Scientist: This site mixes exposed hydrophobic side chains with acidic and basic ones. How can an antibody cover the greasy patches while satisfying the charges beside them? The target is the MJ1316 RNA cyclic group end recognition domain-containing protein from Thermocladium.

Target sequence: MVTIREVLNKLKWTGAAGDFEVTYVSRGAPNDEVTIQASSILELLHDGFVVEMEGSRTYIPYHRVVLIRSKSGEVLLDRRRR

Starting antibody Fv: VH: QVQLQESGPGLVKPSQTLSLTCTVSAYSISSFSEWNWIRQHPGKGLEWIGYIRSSGSTNYNPSLKSRVTISRDTSKNQFSLKLSSVTAADTAVYYCARLRFLGTENSWGQGTTLTVSS VL: DIQMTQSPSSLSASVGDRVTITCRASQNIGDFLAWYQQKPGKVPKPLIYSASNLQSGVPSRFSGSGSGTDFTLTISSLQPEDVATYFCHQARRLPLTFGAGTKLELK

A model of the two together, with the target as the first chain:
Amino acid sequence: MVTIREVLNKLKWTGAAGDFEVTYVSRGAPNDEVTIQASSILELLHDGFVVEMEGSRTYIPYHRVVLIRSKSGEVLLDRRRR
Amino acid sequence: QVQLQESGPGLVKPSQTLSLTCTVSAYSISSFSEWNWIRQHPGKGLEWIGYIRSSGSTNYNPSLKSRVTISRDTSKNQFSLKLSSVTAADTAVYYCARLRFLGTENSWGQGTTLTVSS
Amino acid sequence: DIQMTQSPSSLSASVGDRVTITCRASQNIGDFLAWYQQKPGKVPKPLIYSASNLQSGVPSRFSGSGSGTDFTLTISSLQPEDVATYFCHQARRLPLTFGAGTKLELK
Repeated sequence: MVTIREVLNKLKWTGAAGDFEVTYVSRGAPNDEVTIQASSILELLHDGFVVEMEGSRTYIPYHRVVLIRSKSGEVLLDRRRR
Repeated sequence: QVQLQESGPGLVKPSQTLSLTCTVSAYSISSFSEWNWIRQHPGKGLEWIGYIRSSGSTNYNPSLKSRVTISRDTSKNQFSLKLSSVTAADTAVYYCARLRFLGTENSWGQGTTLTVSS
Repeated sequence: DIQMTQSPSSLSASVGDRVTITCRASQNIGDFLAWYQQKPGKVPKPLIYSASNLQSGVPSRFSGSGSGTDFTLTISSLQPEDVATYFCHQARRLPLTFGAGTKLELK
């Protein structure tokens, strides 16, 4: 089983983070989801990651991530069907 | 464990440019991170100077931004601080640091003392 | 800029005392707060990260609490080696800012 952290670390290690987007659940956002560039991730931690949004840092737990896909359509993770 | 070490002059004359280098080991400065400079004036608290990100983008404390340049040399795994037009008010211990507030891996260099004196 | 107001600026306490140091942020910083210990001539040593989590190797008598704007560092039973200056630090927004410090001395 491949974890979200492992997927994101692979993108970092291979230099591919600029080609991928990450979508996570966020109550109050349009459709209760937010999509960010994987290159906007500042730090990968054990249980989540830090992203810079609107001039401030935000912590996102990995369990909120529902989709990781390339801008060309390659899907690395899709949890929406749960 | 990432290790950081500052190097540079201990004494600089007023109006000159301070130049410091931080050598990073056991971790690539091209990896996801912010590489910070922080200083501490004698008997006082800490002041954040700025950072350079692994992407090469920089951000500086507005109080110092007109005099600060932070740069990197990825081939030497180093990042550097230049502070222009120094005065006695710039006398401090200067630290380089990798700061990750939500993680356990904050790492500081040992610090290097800079004195600005004629 | 987010101002970090730390109090008291100094205090004296006896071995075994419970010591409480506070830090107040001028804006909500969530849990993006750390506590550092600094002894004379030494580099700041991390104590608490993410407001309440103890750094590895730090004695369990240290604890942190709070979220948002009001934060507390507590030493449950002061030891002689705890004589130091203590700083809080926020990383929610740039510029990164630090409290002015609390100098802790033995009576």

Colleague: Nothing here is measured in a lab: the structures are computed, and each outcome reflects a model's assessment of the interface. Numbering runs sequentially along each chain, and each round builds on the best design so far, the template.

Scientist: What happens with isoleucine in place of heavy-chain Arg100 and tryptophan in place of light-chain Arg92?

Colleague: The pair ranks far worse and is dropped. In the template, Arg100 in CDR-H3 forms a salt bridge with target Glu43, while Arg92 in CDR-L3 hydrogen-bonds to the backbone of target Arg57. Isoleucine cannot pair charges, but the variant has no reliable pose, and either substitution could be responsible.

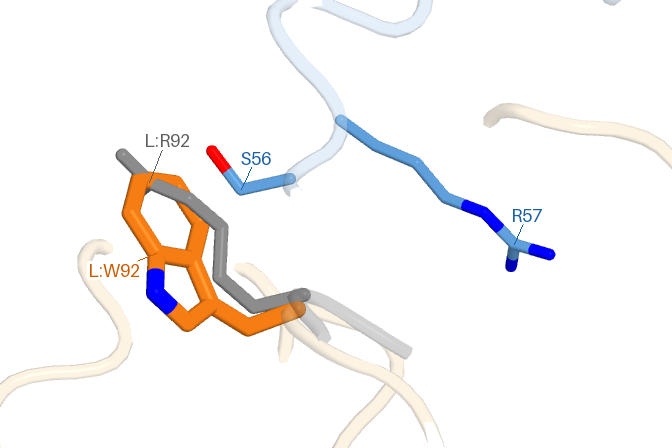
Tryptophan (orange) in place of light-chain Arg92 (gray), overlaid on the template's pose beside target Ser56 and Arg57 (blue). Throughout, dashed lines are the polar contacts of just the one model drawn; only those that persist from model to model count as bonds in the text.

Scientist: And isoleucine in place of heavy-chain Phe32, with methionine in place of heavy-chain Arg53?

Colleague: The ranking is about level, so the template stays. In CDR-H1, Phe32 touches only target Lys12, whereas isoleucine also reaches Ala17, Ile41 and Leu42. In CDR-H2, methionine trades a salt bridge with target Glu52 for packing against Ser40 and Leu42. The gains and the loss may cancel.

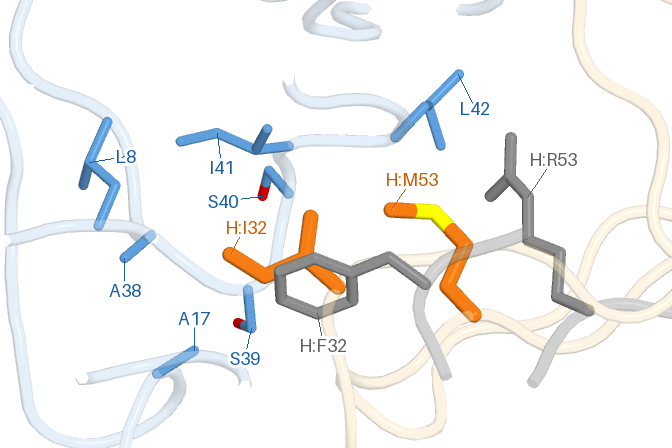
Isoleucine and methionine in place of heavy-chain Phe32 and Arg53, near target Ala17, Ser40, Ile41 and Leu42.

Scientist: What about glycine in place of light-chain Arg93?

Colleague: That is predicted to destabilize the complex and is set aside. Arg93 rests against target Ser56. Glycine removes that side chain and may loosen CDR-L3, though the variant's placement is too uncertain to tell.

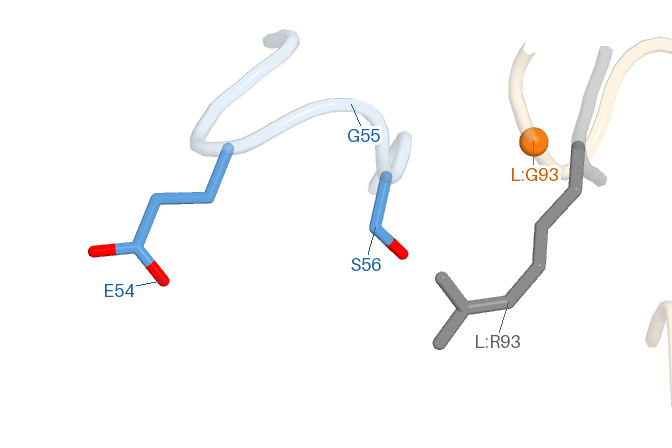
Glycine in place of light-chain Arg93, near target Glu54, Gly55 and Ser56.

Scientist: Suppose we take tryptophan in place of heavy-chain Glu34, arginine in place of heavy-chain Gly103 and asparagine in place of light-chain Leu94.

Colleague: The ranking hardly moves, and the template stands. Tryptophan gives up a salt bridge with target Arg57 to lie against Leu42. Arginine reaches target Leu45, and asparagine hydrogen-bonds to target Gly55 and Arg57, all previously just grazed from those positions. These additions perhaps offset the missing charge pair.

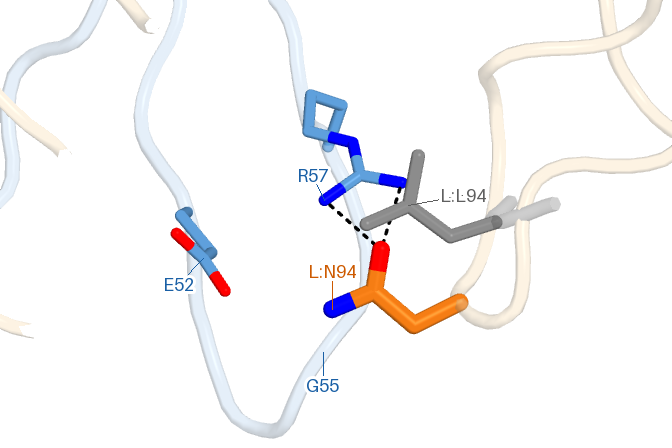
Asparagine in place of light-chain Leu94, near target Glu52, Gly55 and Arg57.

Scientist: How about tyrosine in place of heavy-chain Phe32 and threonine in place of light-chain Arg92?

Colleague: This ranks worse, so neither is kept. The original residues meet target Lys12 and Arg57 respectively. Tyrosine adds a hydroxyl that can be costly to bury, and threonine branches beside a hydrogen-bonded backbone, but without a dependable pose the cause stays open.

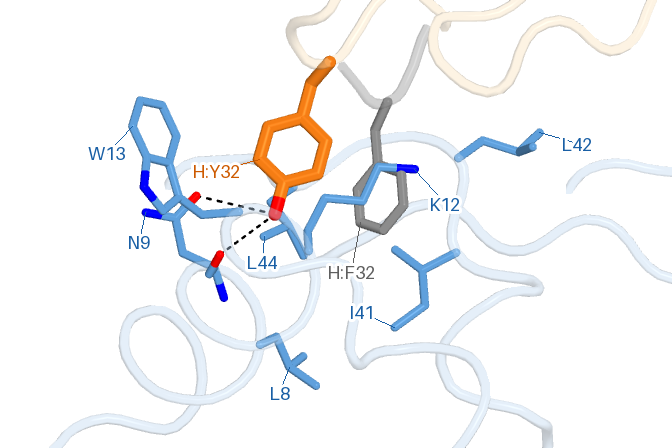
Tyrosine in place of heavy-chain Phe32, near target Lys12, Trp13, Ile41 and Leu44.

Scientist: What comes of arginine in place of heavy-chain Tyr51, lysine in place of heavy-chain Gly103 and tyrosine in place of light-chain Phe32?

Colleague: Together they are predicted to destabilize the complex and are discarded. The light-chain phenylalanine, in CDR-L1, covers target Val50, Arg57 and Thr58, while the other two make only glancing contacts. Added positive charge near target Arg57 might hurt, as might the hydroxyl, but no trustworthy pose distinguishes them.

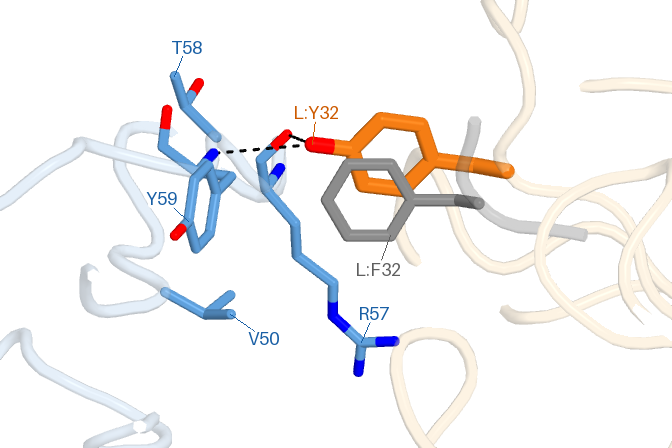
Tyrosine in place of light-chain Phe32, near target Val50, Arg57, Thr58 and Tyr59.

Scientist: And methionine in place of heavy-chain Phe32, with phenylalanine in place of light-chain Leu33?

Colleague: That ranks better and becomes the template. Methionine keeps the contact with target Lys12 and adds Ile41 and Leu44, suggesting that a flexible hydrophobic chain fits where a rigid ring cannot. Light-chain position 33 makes no consistent contact before or after, though it could contribute indirectly.

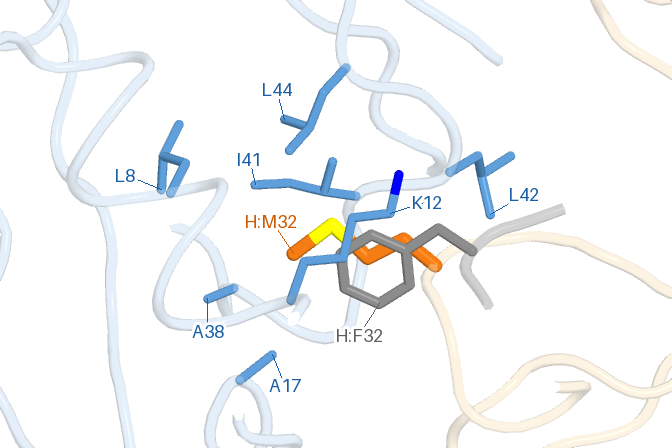
Methionine in place of heavy-chain Phe32, near target Lys12, Ile41 and Leu44.

Scientist: What about phenylalanine in place of heavy-chain Tyr51, aspartate in place of heavy-chain Gly103 and alanine in place of light-chain Arg93?

Colleague: The combination ranks worse and goes no further. In this template Tyr51 hydrogen-bonds to target Glu52, a bond phenylalanine loses. Aspartate touches target Leu45 but puts negative charge beside Glu43. Both plausibly hurt, while alanine, like the arginine before it, only brushes the target.

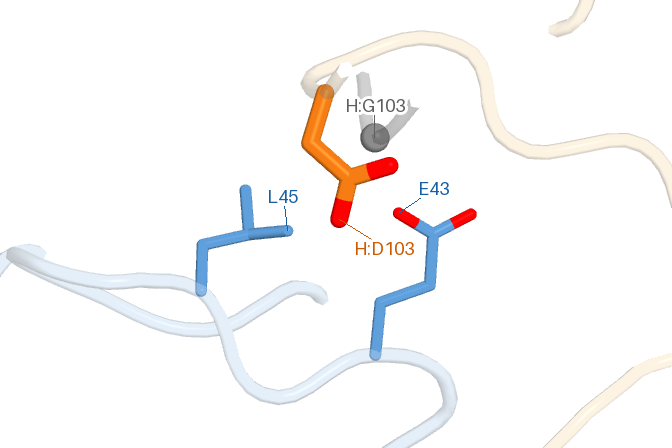
Aspartate in place of heavy-chain Gly103, near target Glu43 and Leu45.

Scientist: How does a round with isoleucine in place of heavy-chain Leu102 and leucine in place of light-chain Arg92 fare?

Colleague: It roughly ties, leaving the template unchanged. Isoleucine retains the backbone bond to target Glu43 and the contact with Leu45, but loses Val50 and Tyr59. Leucine preserves the backbone pairing with target Arg57 while shedding arginine's other hydrogen bonds. The surviving backbone bonds may explain the tolerance.

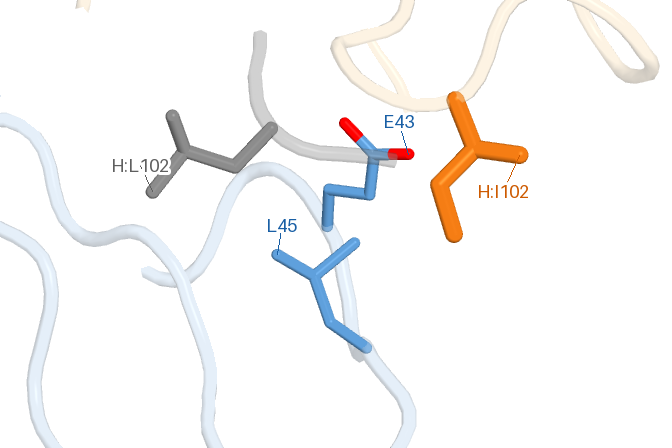
Isoleucine in place of heavy-chain Leu102, near target Glu43 and Leu45, with the template overlaid on the new pose.

Scientist: And leucine in place of heavy-chain Ser31?

Colleague: It is predicted to stabilize the complex and joins the template. Serine scarcely reaches target Lys12, whereas leucine settles against Trp13 in the same helix. As the only substitution, it earns the credit, probably by covering part of that large aromatic surface.

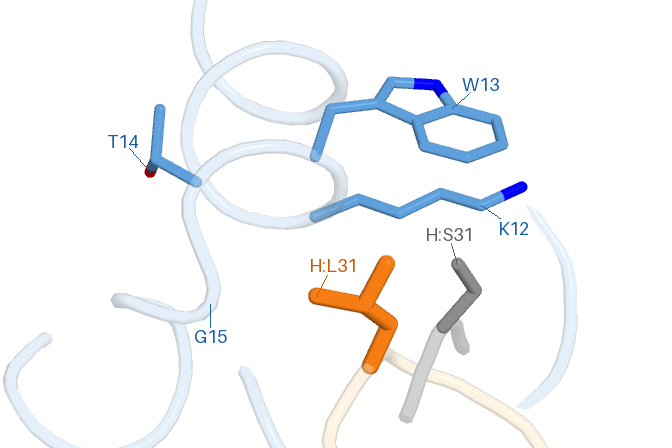
Leucine in place of heavy-chain Ser31, near target Lys12 and Trp13.

Scientist: What follows from serine in place of heavy-chain Asn106 and threonine in place of light-chain Ala91?

Colleague: The design ranks better, and both carry forward. Alanine only skims target Arg57 in this template, while threonine hydrogen-bonds to it through the backbone, perhaps by adjusting the loop. Heavy-chain Met32 and Glu34 also gain contact with target Leu42. Heavy-chain position 106 has no persistent contact either way, so its share is unclear.

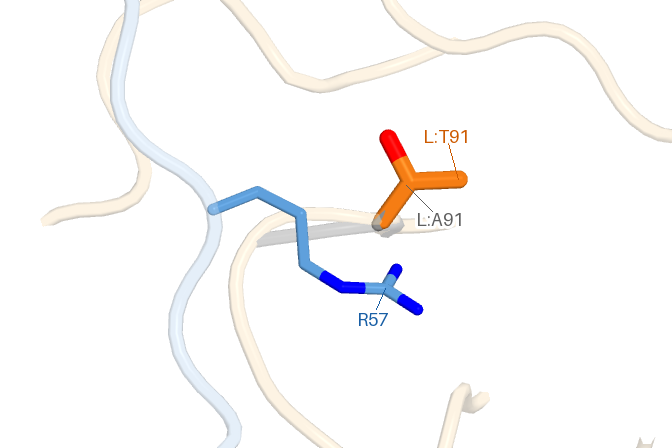
Threonine in place of light-chain Ala91, near target Arg57.

Scientist: Consider tryptophan in place of heavy-chain Leu102, arginine in place of light-chain Phe32 and phenylalanine in place of light-chain Leu94.

Colleague: These are predicted to destabilize the complex greatly, and none is kept. Leu102 and Phe32 share target Val50 and cover its neighbours, while Leu94 meets target Gly55 and Arg57. Larger rings could crowd this surface, and arginine could repel target Arg57, but the variant cannot be placed reliably.

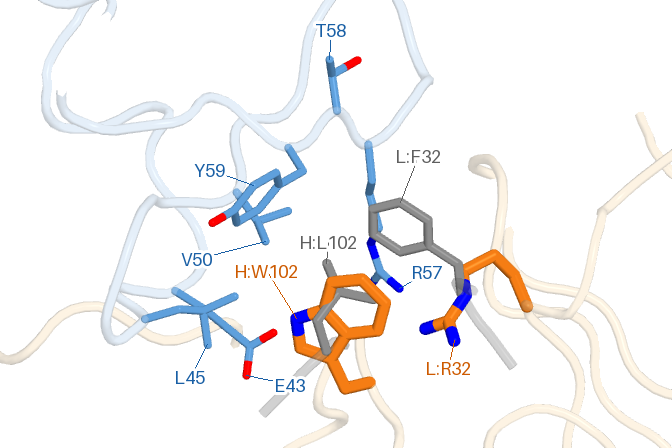
Tryptophan in place of heavy-chain Leu102 and arginine in place of light-chain Phe32, near target Leu45, Val50, Arg57 and Tyr59.

Scientist: What about threonine in place of heavy-chain Ser30, asparagine in place of heavy-chain Phe101 and lysine in place of light-chain Arg93?

Colleague: This set ranks better and is the new template. Phe101 lies against target Leu42, Glu43, Val50 and Arg57. Asparagine keeps the Val50 contact and the backbone bond to Glu43, and adds hydrogen bonds to both Glu43 and Arg57. An amide donates and accepts, which plausibly suits a spot between opposite charges. The other substitutions make little or no contact, but their effects are not separated.

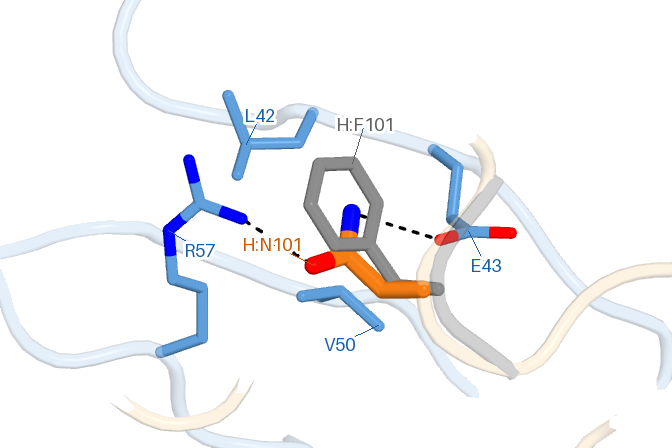
Asparagine in place of heavy-chain Phe101, near target Leu42, Glu43, Val50 and Arg57.

Scientist: And methionine in place of heavy-chain Ser33, lysine in place of heavy-chain Arg53 and leucine in place of heavy-chain Ser55?

Colleague: There is no appreciable change in rank, so the template holds. Methionine, like serine, only grazes target Leu42. Lysine maintains the salt bridge to target Glu52 but loses Leu42, while leucine gains packing against target Ser39. Heavy-chain Asn101 also loses a hydrogen bond to target Glu43, so this may be an even trade.

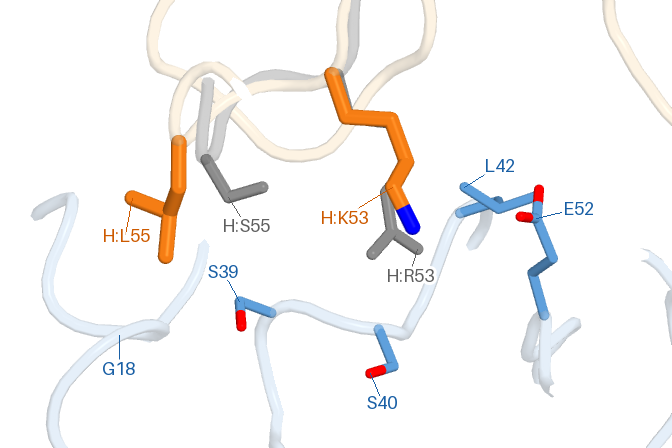
Lysine and leucine in place of heavy-chain Arg53 and Ser55, near target Ser39, Leu42 and Glu52.

Scientist: What happens with tyrosine in place of heavy-chain Glu34 and asparagine in place of light-chain Arg92?

Colleague: That ranks far worse and is not adopted. Both original residues hold target Arg57, one by a salt bridge, the other through its backbone. Each has been replaced in a neutral round, so disturbing both together may be the trouble, although no credible pose confirms it.

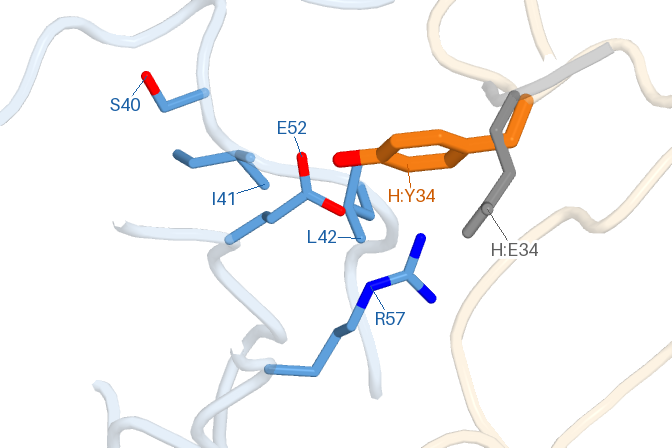
Tyrosine in place of heavy-chain Glu34, overlaid on the template's pose near target Leu42, Glu52 and Arg57.

Scientist: Which design comes out best overall?

Colleague: The template from round thirteen, which ranks far better than the start and has a confidently predicted interface. It carries heavy-chain Thr30, Leu31, Met32, Asn101 and Ser106, with light-chain Phe33, Thr91 and Lys93.

Its sequence: VH: QVQLQESGPGLVKPSQTLSLTCTVSAYSITLMSEWNWIRQHPGKGLEWIGYIRSSGSTNYNPSLKSRVTISRDTSKNQFSLKLSSVTAADTAVYYCARLRNLGTESSWGQGTTLTVSS VL: DIQMTQSPSSLSASVGDRVTITCRASQNIGDFFAWYQQKPGKVPKPLIYSASNLQSGVPSRFSGSGSGTDFTLTISSLQPEDVATYFCHQTRKLPLTFGAGTKLELK

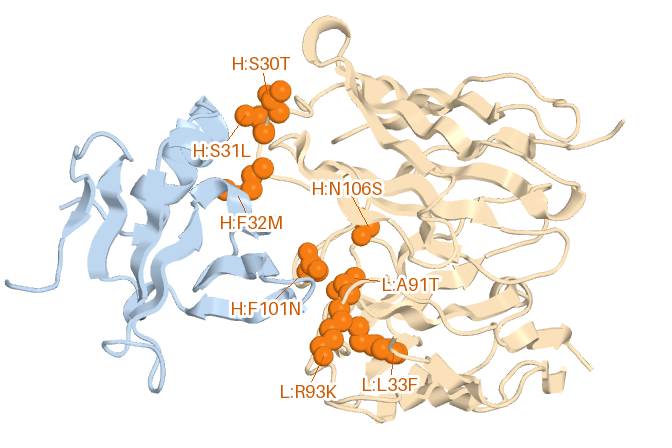
The whole final complex, with the target pale blue, the binder pale orange and side chains that differ from the start as orange spheres.

Scientist: So what does this target want from a binder?

Colleague: The predictions favor aliphatic or flexible hydrophobic side chains in CDR-H1: heavy-chain Leu31 against target Trp13, and Met32 between target Lys12 and the stretch from Ile41 to Leu44. Heavy-chain Leu102 and light-chain Phe32 supply nonpolar cover around target Val50.

They also favor partners for the charges. Heavy-chain Arg100 pairs with target Glu43, heavy-chain Tyr51 and a basic residue at 53 meet target Glu52, and heavy-chain Glu34 pairs with target Arg57. A small amide at heavy-chain 101 links target Glu43 and Arg57, which backbone hydrogen bonds from CDR-H3 and CDR-L3 also hold.

They disfavor glycine at light-chain 93. Less certainly, since these substitutions come in groups, they argue against placing like charges beside target Glu43 or Arg57, removing heavy-chain Arg100 or the hydroxyl of heavy-chain Tyr51, crowding heavy-chain 102 with a large ring, and replacing heavy-chain Glu34 and light-chain Arg92 together.